# Fitting a helical minibinder to a mixed surface on a nematode protein

A surface that mixes greasy and charged side chains poses two problems at once: a binder must cover the nonpolar groups while leaving the charges with water or a suitable partner. Here that surface belonged to an F-box associated domain-containing protein from Caenorhabditis nigoni, and the binder was a 67-residue miniprotein. The structures and effects on binding described below may be plausible, but all were computed and none was measured.

Target sequence: MISPRESPVDFRVWAPLKKTNFDCSDVNKFIQYWSDCDEDMIEAVWITLKEGTQIDEQQLVKNLIVISDLENGQHEWDWIFMKPRNMGNRKFVVGQLEFRKNEIIFSANDPSKGDFSNEYSILELVHQKRDCEEKIRKMEKGFRGLRDAEKKKLQLELKELERKLTDLNRVYEIRNVET

Starting binder: DSEEQEFLRGLMKFFMQLMKAVADFIKELDDDDDDDSEEVKEAGEELLALAFIAFLEALEEYRKAQQ

Folding the sequences together gives this model.
Amino acid sequence: MISPRESPVDFRVWAPLKKTNFDCSDVNKFIQYWSDCDEDMIEAVWITLKEGTQIDEQQLVKNLIVISDLENGQHEWDWIFMKPRNMGNRKFVVGQLEFRKNEIIFSANDPSKGDFSNEYSILELVHQKRDCEEKIRKMEKGFRGLRDAEKKKLQLELKELERKLTDLNRVYEIRNVET
Amino acid sequence: DSEEQEFLRGLMKFFMQLMKAVADFIKELDDDDDDDSEEVKEAGEELLALAFIAFLEALEEYRKAQQ
């Protein structure tokens, strides 16, 4: 017996939410939960917003670190990718937003199977860079005296991360939408 | 209130698990190629949407309880 679904642990689900008054804020709340969840969840949700609704990308990715495809606006579907804050015991760690008109798909992908592994590598560097920047910022605020050697080490690390990102990322805009 | 927060976390997990179970059931109906299952499939999709709505409501209450 040959099944089209060969994975024995296929937790993924398509949730077609067609009759909703959901908005971009509701989708953002779901993504925030996904980002903080310590286990793999449903594979994808497909949400159709109220007819005539224009998708507000900034609301959609509020308080998330994301990479946006530079070709967004030139294709039928726009793409945005993100990494969860809580890596936990999970394999599906590349979050993908696809959207057009009033339709949004959020999906989680496993980069170890080749799906969006380049985007995952870029996201890892983006998060490492942010962590390094936070450490430098705390050293500049939190000491009565500065550790010049430790700060210089972090500044060299930051410069190397920026170089790696420049080499690896030709197609994505890095965004950190905070309010 | 930590008791309310723990209850709401459990509720969110329950609805997410319910969504997984319903989605798996719907996929099994598609694999069966049984035309009589179409009304059952449609009802399952409605339950899936209701579970997601309930999940979002629990999440909103959870965020309020943290403040």

At the start, the binder's second helix laid L48, F52, I53, F55, L56 and L59 along the target, with F52 against target L17, F22, F30 and I47. The first helix contributed M12 and M16. Salt bridges joined binder K13 to target E39 and binder E60 to target K29. Each round altered the best design so far and was compared with it.

## Round 1: R63K

R63K left predicted affinity essentially unchanged and was not kept. The arginine, on the second helix, had only grazed target K29 and Q32, and lysine grazed K29 alone. Exchanging one long positive side chain for another apparently mattered little at this edge.

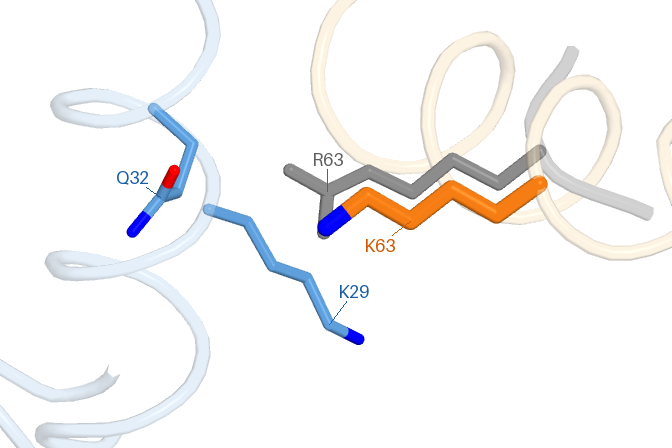
R63K beside target K29 and Q32, with the old side chain gray, the new one orange and target residues blue. The close-ups each come from a single predicted structure, whose polar contacts are dashed; the text goes by what most predictions agree on, which may be fewer bonds.

## Round 2: F52R

The F52R variant was a poorer predicted binder and was discarded. Phenylalanine had nestled among target L17, F22, F30 and I47, whereas the variant could not be placed reliably. Burying arginine among nonpolar groups would strip water from its charge without compensation, a likely reason for the loss.

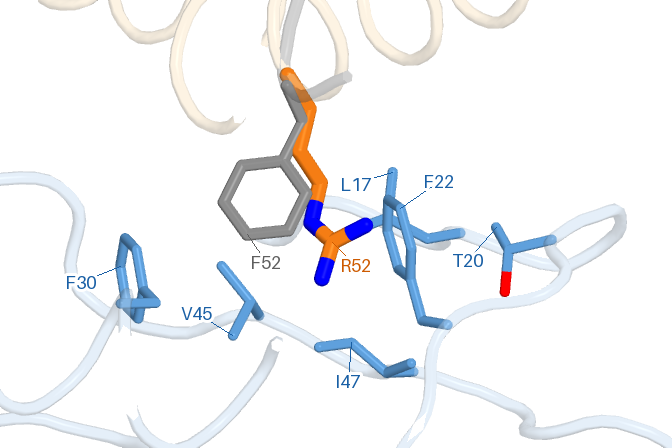
F52R, laid onto the earlier design's pose, with target L17, F22, F30 and I47.

## Round 3: Q17E

Q17E made no appreciable difference to expected affinity and was not adopted. This first-helix glutamine had no lasting contact with the target. The variant's placement was uncertain, so little could be said about the surroundings of the added negative charge.

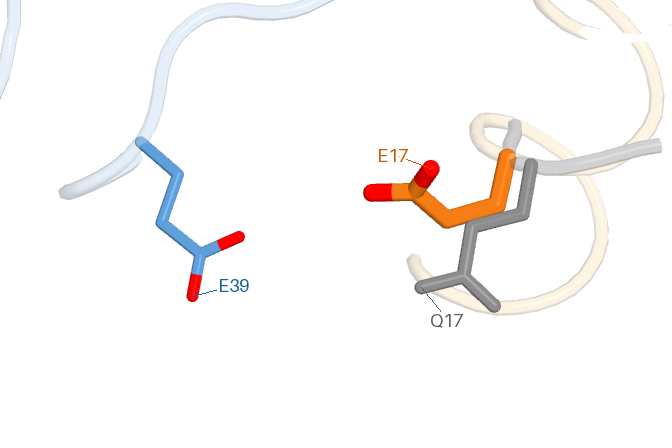
Q17E with target E39.

## Round 4: L48W+A49W+R63T

With L48W+A49W+R63T, predicted binding stayed about level, and the starting design was retained. On the second helix, L48 had rested on target A15 and P16, A49 had brushed target L17, and R63 had skimmed target K29 and Q32. Tryptophans offer much more nonpolar surface, but without a dependable model of the complex, nothing showed that they fitted.

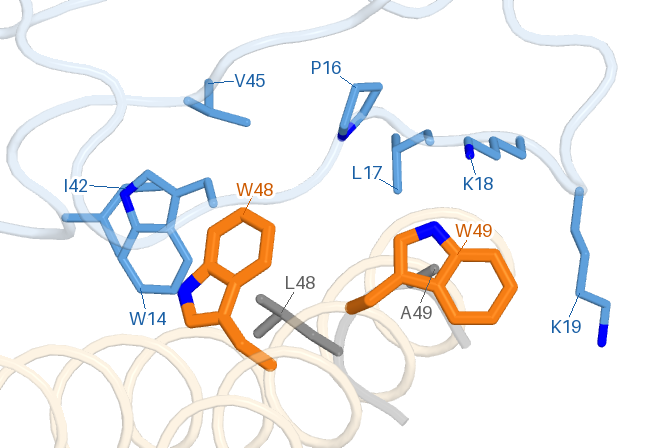
L48W+A49W with target W14, P16, L17 and K18.

## Round 5: L59I

L59I was expected to enhance affinity and was carried forward. Isoleucine lay against target K29 and Y33, just as leucine had, while binder L56, one turn away, gained contact with target F30. Isoleucine branches closer to the backbone, and this altered shape may have let the second helix settle more snugly.

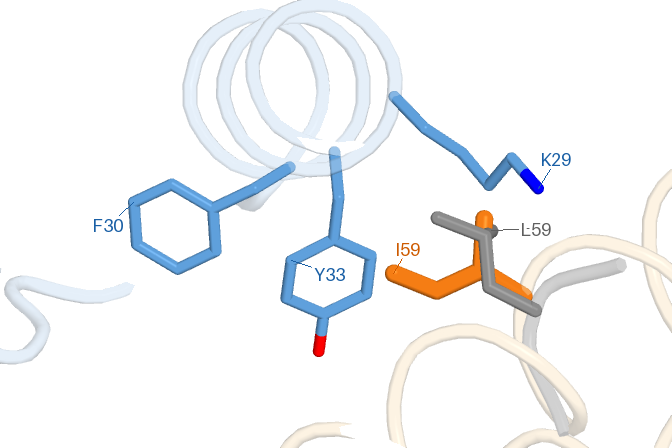
L59I with target K29, F30 and Y33.

## Round 6: Y62E

Predicted affinity was largely indifferent to Y62E, which was left behind. Neither tyrosine nor glutamate made a persistent contact with the target from this position late in the second helix. That probably explains why so drastic a chemical change had so little effect.

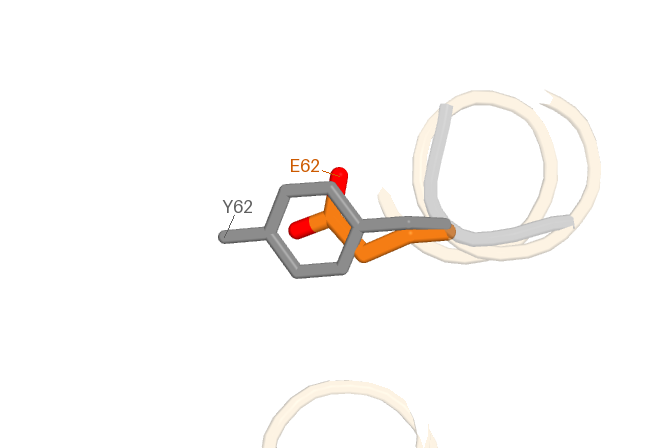
Y62E, with the old binder laid onto the new pose and no target residue close enough to draw.

## Round 7: M16F+A23V+F52Y

M16F+A23V+F52Y gave a far poorer predicted binder and was rejected. In the best design so far, M16 and A23 on the first helix had touched target M41 and W14, respectively, while F52 occupied its nonpolar pocket. The variant had no trustworthy placement. Extra bulk at 16 or 23 could have crowded the interface, or the tyrosine hydroxyl could have been buried without a partner, but these possibilities could not be separated.

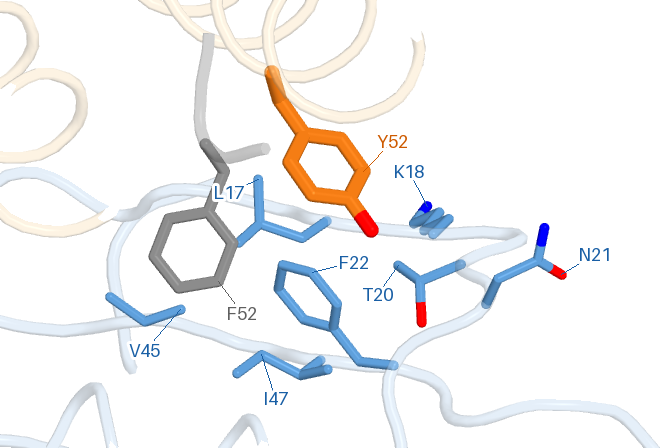
F52Y with target L17, T20, F22 and I47.

## Round 8: M12Y+D24V+L56K

M12Y+D24V+L56K was expected to reduce affinity sharply, so the L59I design stood. Binder M12 had leaned on target Y33, D24 had scarcely reached target V13, and L56 had fitted against target F22, D26, K29 and F30. How the variant would sit was unresolved. A lysine beside two aromatic rings and another lysine was a plausible liability, although the other substitutions might have contributed.

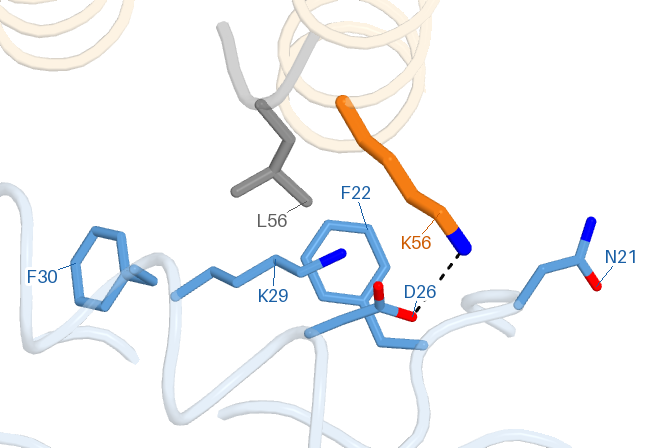
L56K with target F22, D26, K29 and F30.

## Round 9: I53G

I53G produced a much better predicted binder and became the best design so far. Isoleucine had pressed on target F22, which glycine hardly reached. Elsewhere, binder M16 gained contact with target V13 and binder E45 with target K18, while I59 lost contact with target K29. Binder K41 also approached the like charge of target K18.

Glycine usually destabilizes a helix and offers almost no surface for packing. The redistributed contacts suggested that isoleucine had acted as a wedge, and that removing it let the helices seat more favorably.

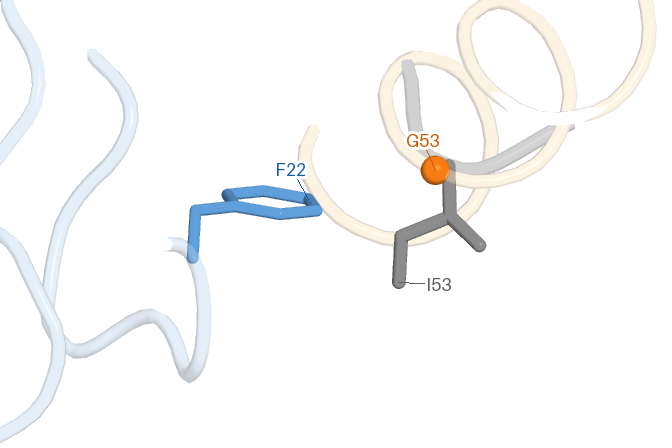
I53G with target F22.

## Round 10: L56S

Expected affinity fell steeply with L56S, and the substitution was dropped. Leucine had covered target F22, D26 and F30 from the second helix, but the serine variant could not be positioned with confidence. Serine is short and polar, and probably left the aromatic rings poorly covered. This single substitution supported the suspicion from round 8 that position 56 needed a nonpolar side chain.

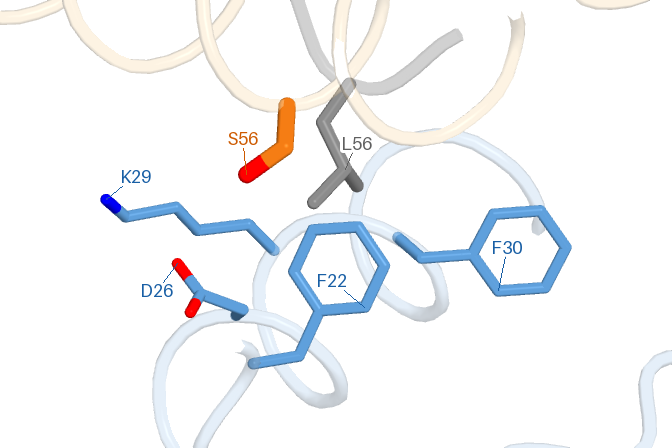
L56S with target F22, D26, K29 and F30.

## Round 11: M16V+L18Q+A49V

M16V+L18Q+A49V was expected to enhance affinity, and all three substitutions joined L59I and I53G. Binder M16 had contacted target V13, M41 and I42; valine kept M41 and picked up Y33. Position 18, also on the first helix, stayed clear of the target as either leucine or glutamine. On the second helix, A49 had merely brushed target L17 and F22, whereas valine packed against both and against T20. Binder K13 also gained contact with target M41, and binder K20 with target R12.

The fuller nonpolar packing at 49 was an attractive explanation, but no substitution was tested alone.

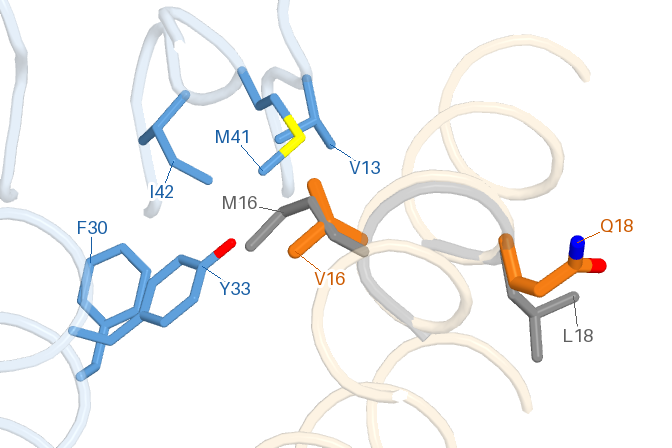
M16V+L18Q with target V13, Y33, M41 and I42.

## Round 12: E60D

E60D was about neutral for predicted binding and was not retained. The shorter aspartate preserved the salt bridge to target K29 and also packed against that lysine, while binder V16 lost contact with target Y33. Either acid apparently served at this point on the second helix.

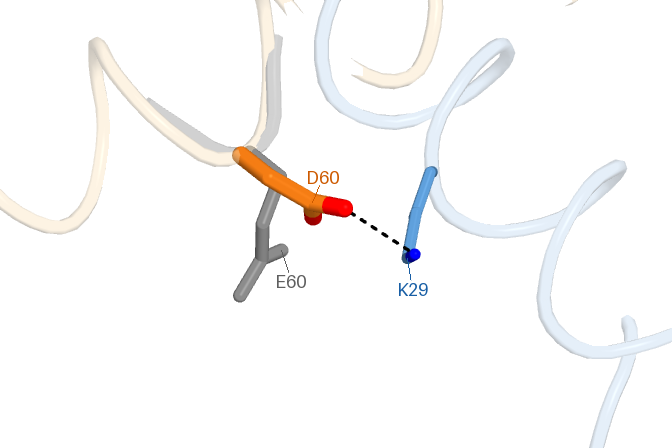
E60D with target K29.

## Round 13: M12A

M12A made the design a poorer predicted binder and was set aside. Methionine had packed against the ring of target Y33. Alanine instead touched target M41 and formed a backbone hydrogen bond to Y33, as did binder L8, while binder Q5 hydrogen-bonded to target N86 and the backbone of target D36. However, binder K13 lost both its salt bridge to target E39 and its contact with M41, and binder V16 parted from Y33. The new hydrogen bonds, which compete with water, apparently did not repay the lost packing and charge pairing.

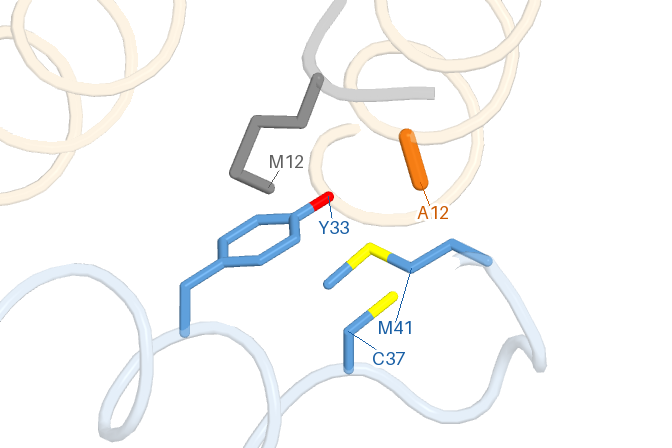
M12A, with the old binder laid onto the new pose, beside target Y33, C37 and M41.

## Round 14: V49W+F52M+F55L

V49W+F52M+F55L was expected to reduce affinity greatly and was not kept. Each of these second-helix positions lost partners. Tryptophan at 49 held target F22 but gave up L17 and T20, methionine at 52 no longer reached target I47, and leucine at 55 kept target F30 but lost Y33. The binder shifted, drawing its K20 away from target R12 and V13 and its K41 away from target K18. All the new side chains were hydrophobic, so shape was the likelier problem, though no single substitution could be blamed.

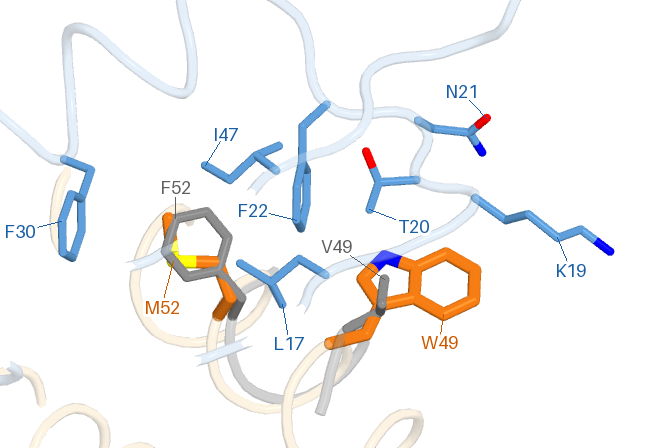
V49W+F52M with target L17, T20, F22, F30 and I47.

## Round 15: A23L

The A23L variant was a far poorer predicted binder and was discarded. Alanine had just touched target W14, and leucine achieved only glancing contact with W14 and P16. The binder moved: its Q5 gained contacts with target D36 and D38, but its V16 left target Y33 and its K20 left target R12 and V13. The larger side chain probably pushed the first helix out of place, which would also fit the result with valine in round 7.

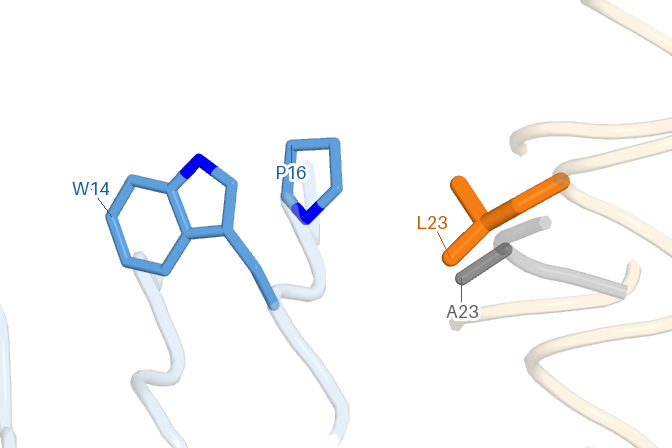
A23L with target W14 and P16.

## Round 16: E6R

Reversing a charge with E6R had little effect on expected affinity, and the substitution was not adopted. Neither residue engaged the target from this early position in the first helix. Binder V16 again lost contact with target Y33, suggesting that this contact alone was not decisive.

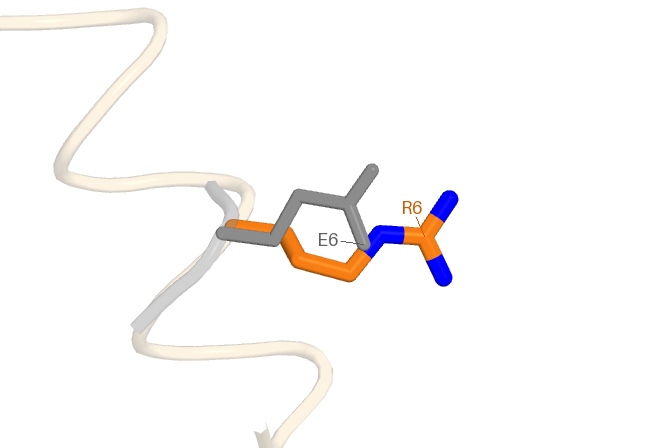
E6R, with no target residue close enough to draw.

## Round 17: K20Y

K20Y was expected to reduce affinity and was rejected. The first-helix lysine had lain along target F11, R12 and V13. Tyrosine instead packed on target W14 and hydrogen-bonded to the backbone of target E43, while binder V16 lost target Y33. Lysine's long, flexible chain may have followed this surface better than a rigid ring could.

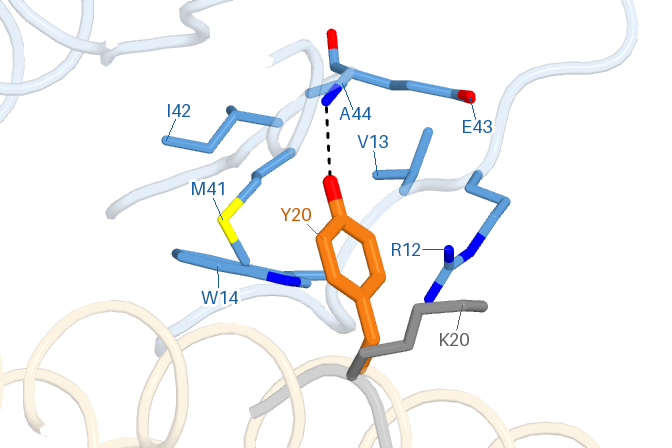
K20Y with target R12, V13, W14 and E43.

## The resulting design

The best design overall came from round 11 and carried M16V+L18Q+A49V+I53G+L59I. It was a far better predicted binder than the start, with a confidently modelled interface.

Final binder: DSEEQEFLRGLMKFFVQQMKAVADFIKELDDDDDDDSEEVKEAGEELLVLAFGAFLEAIEEYRKAQQ

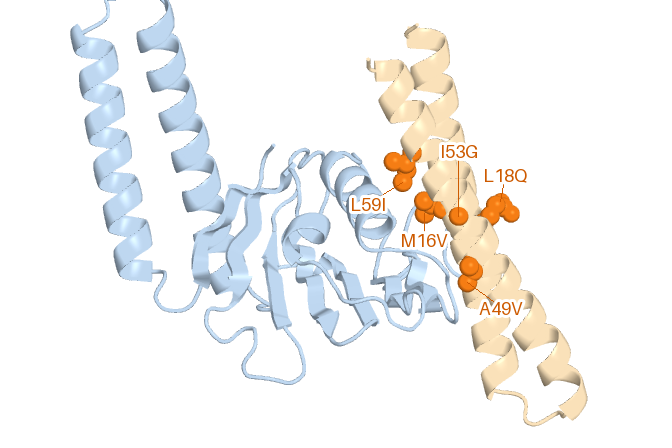
The whole final complex, with the target pale blue, the binder pale orange and side chains that differ from the start as orange spheres.

## What this target wants

The predictions favored a nonpolar second helix with a closely fitted shape. Binder F52 filled the pocket of target L17, F22, F30 and I47, and L56 covered target F22 and F30. Around them, L48 met target A15, P16 and L17, F55 met target F30 and Y33, and isoleucine at 59 was preferred to leucine against target Y33. Valines at 16 and 49 were favored too, though only as part of a combined change.

On the first helix, the predictions favored methionine over alanine at 12, against target Y33, and lysine over tyrosine at 20, along target F11, R12 and V13. At the rim, binder K13 paired with target E39, binder E45 with target K18, and either acid at 60 with target K29. The substitutions tried at binder positions 6, 17, 62 and 63 mattered little.

The predictions argued against charged or small polar residues in the core at 52 and 56, and against bulk where the two proteins came close. Glycine was strongly favored over isoleucine at 53, facing target F22, and alanine over leucine at 23, facing target W14.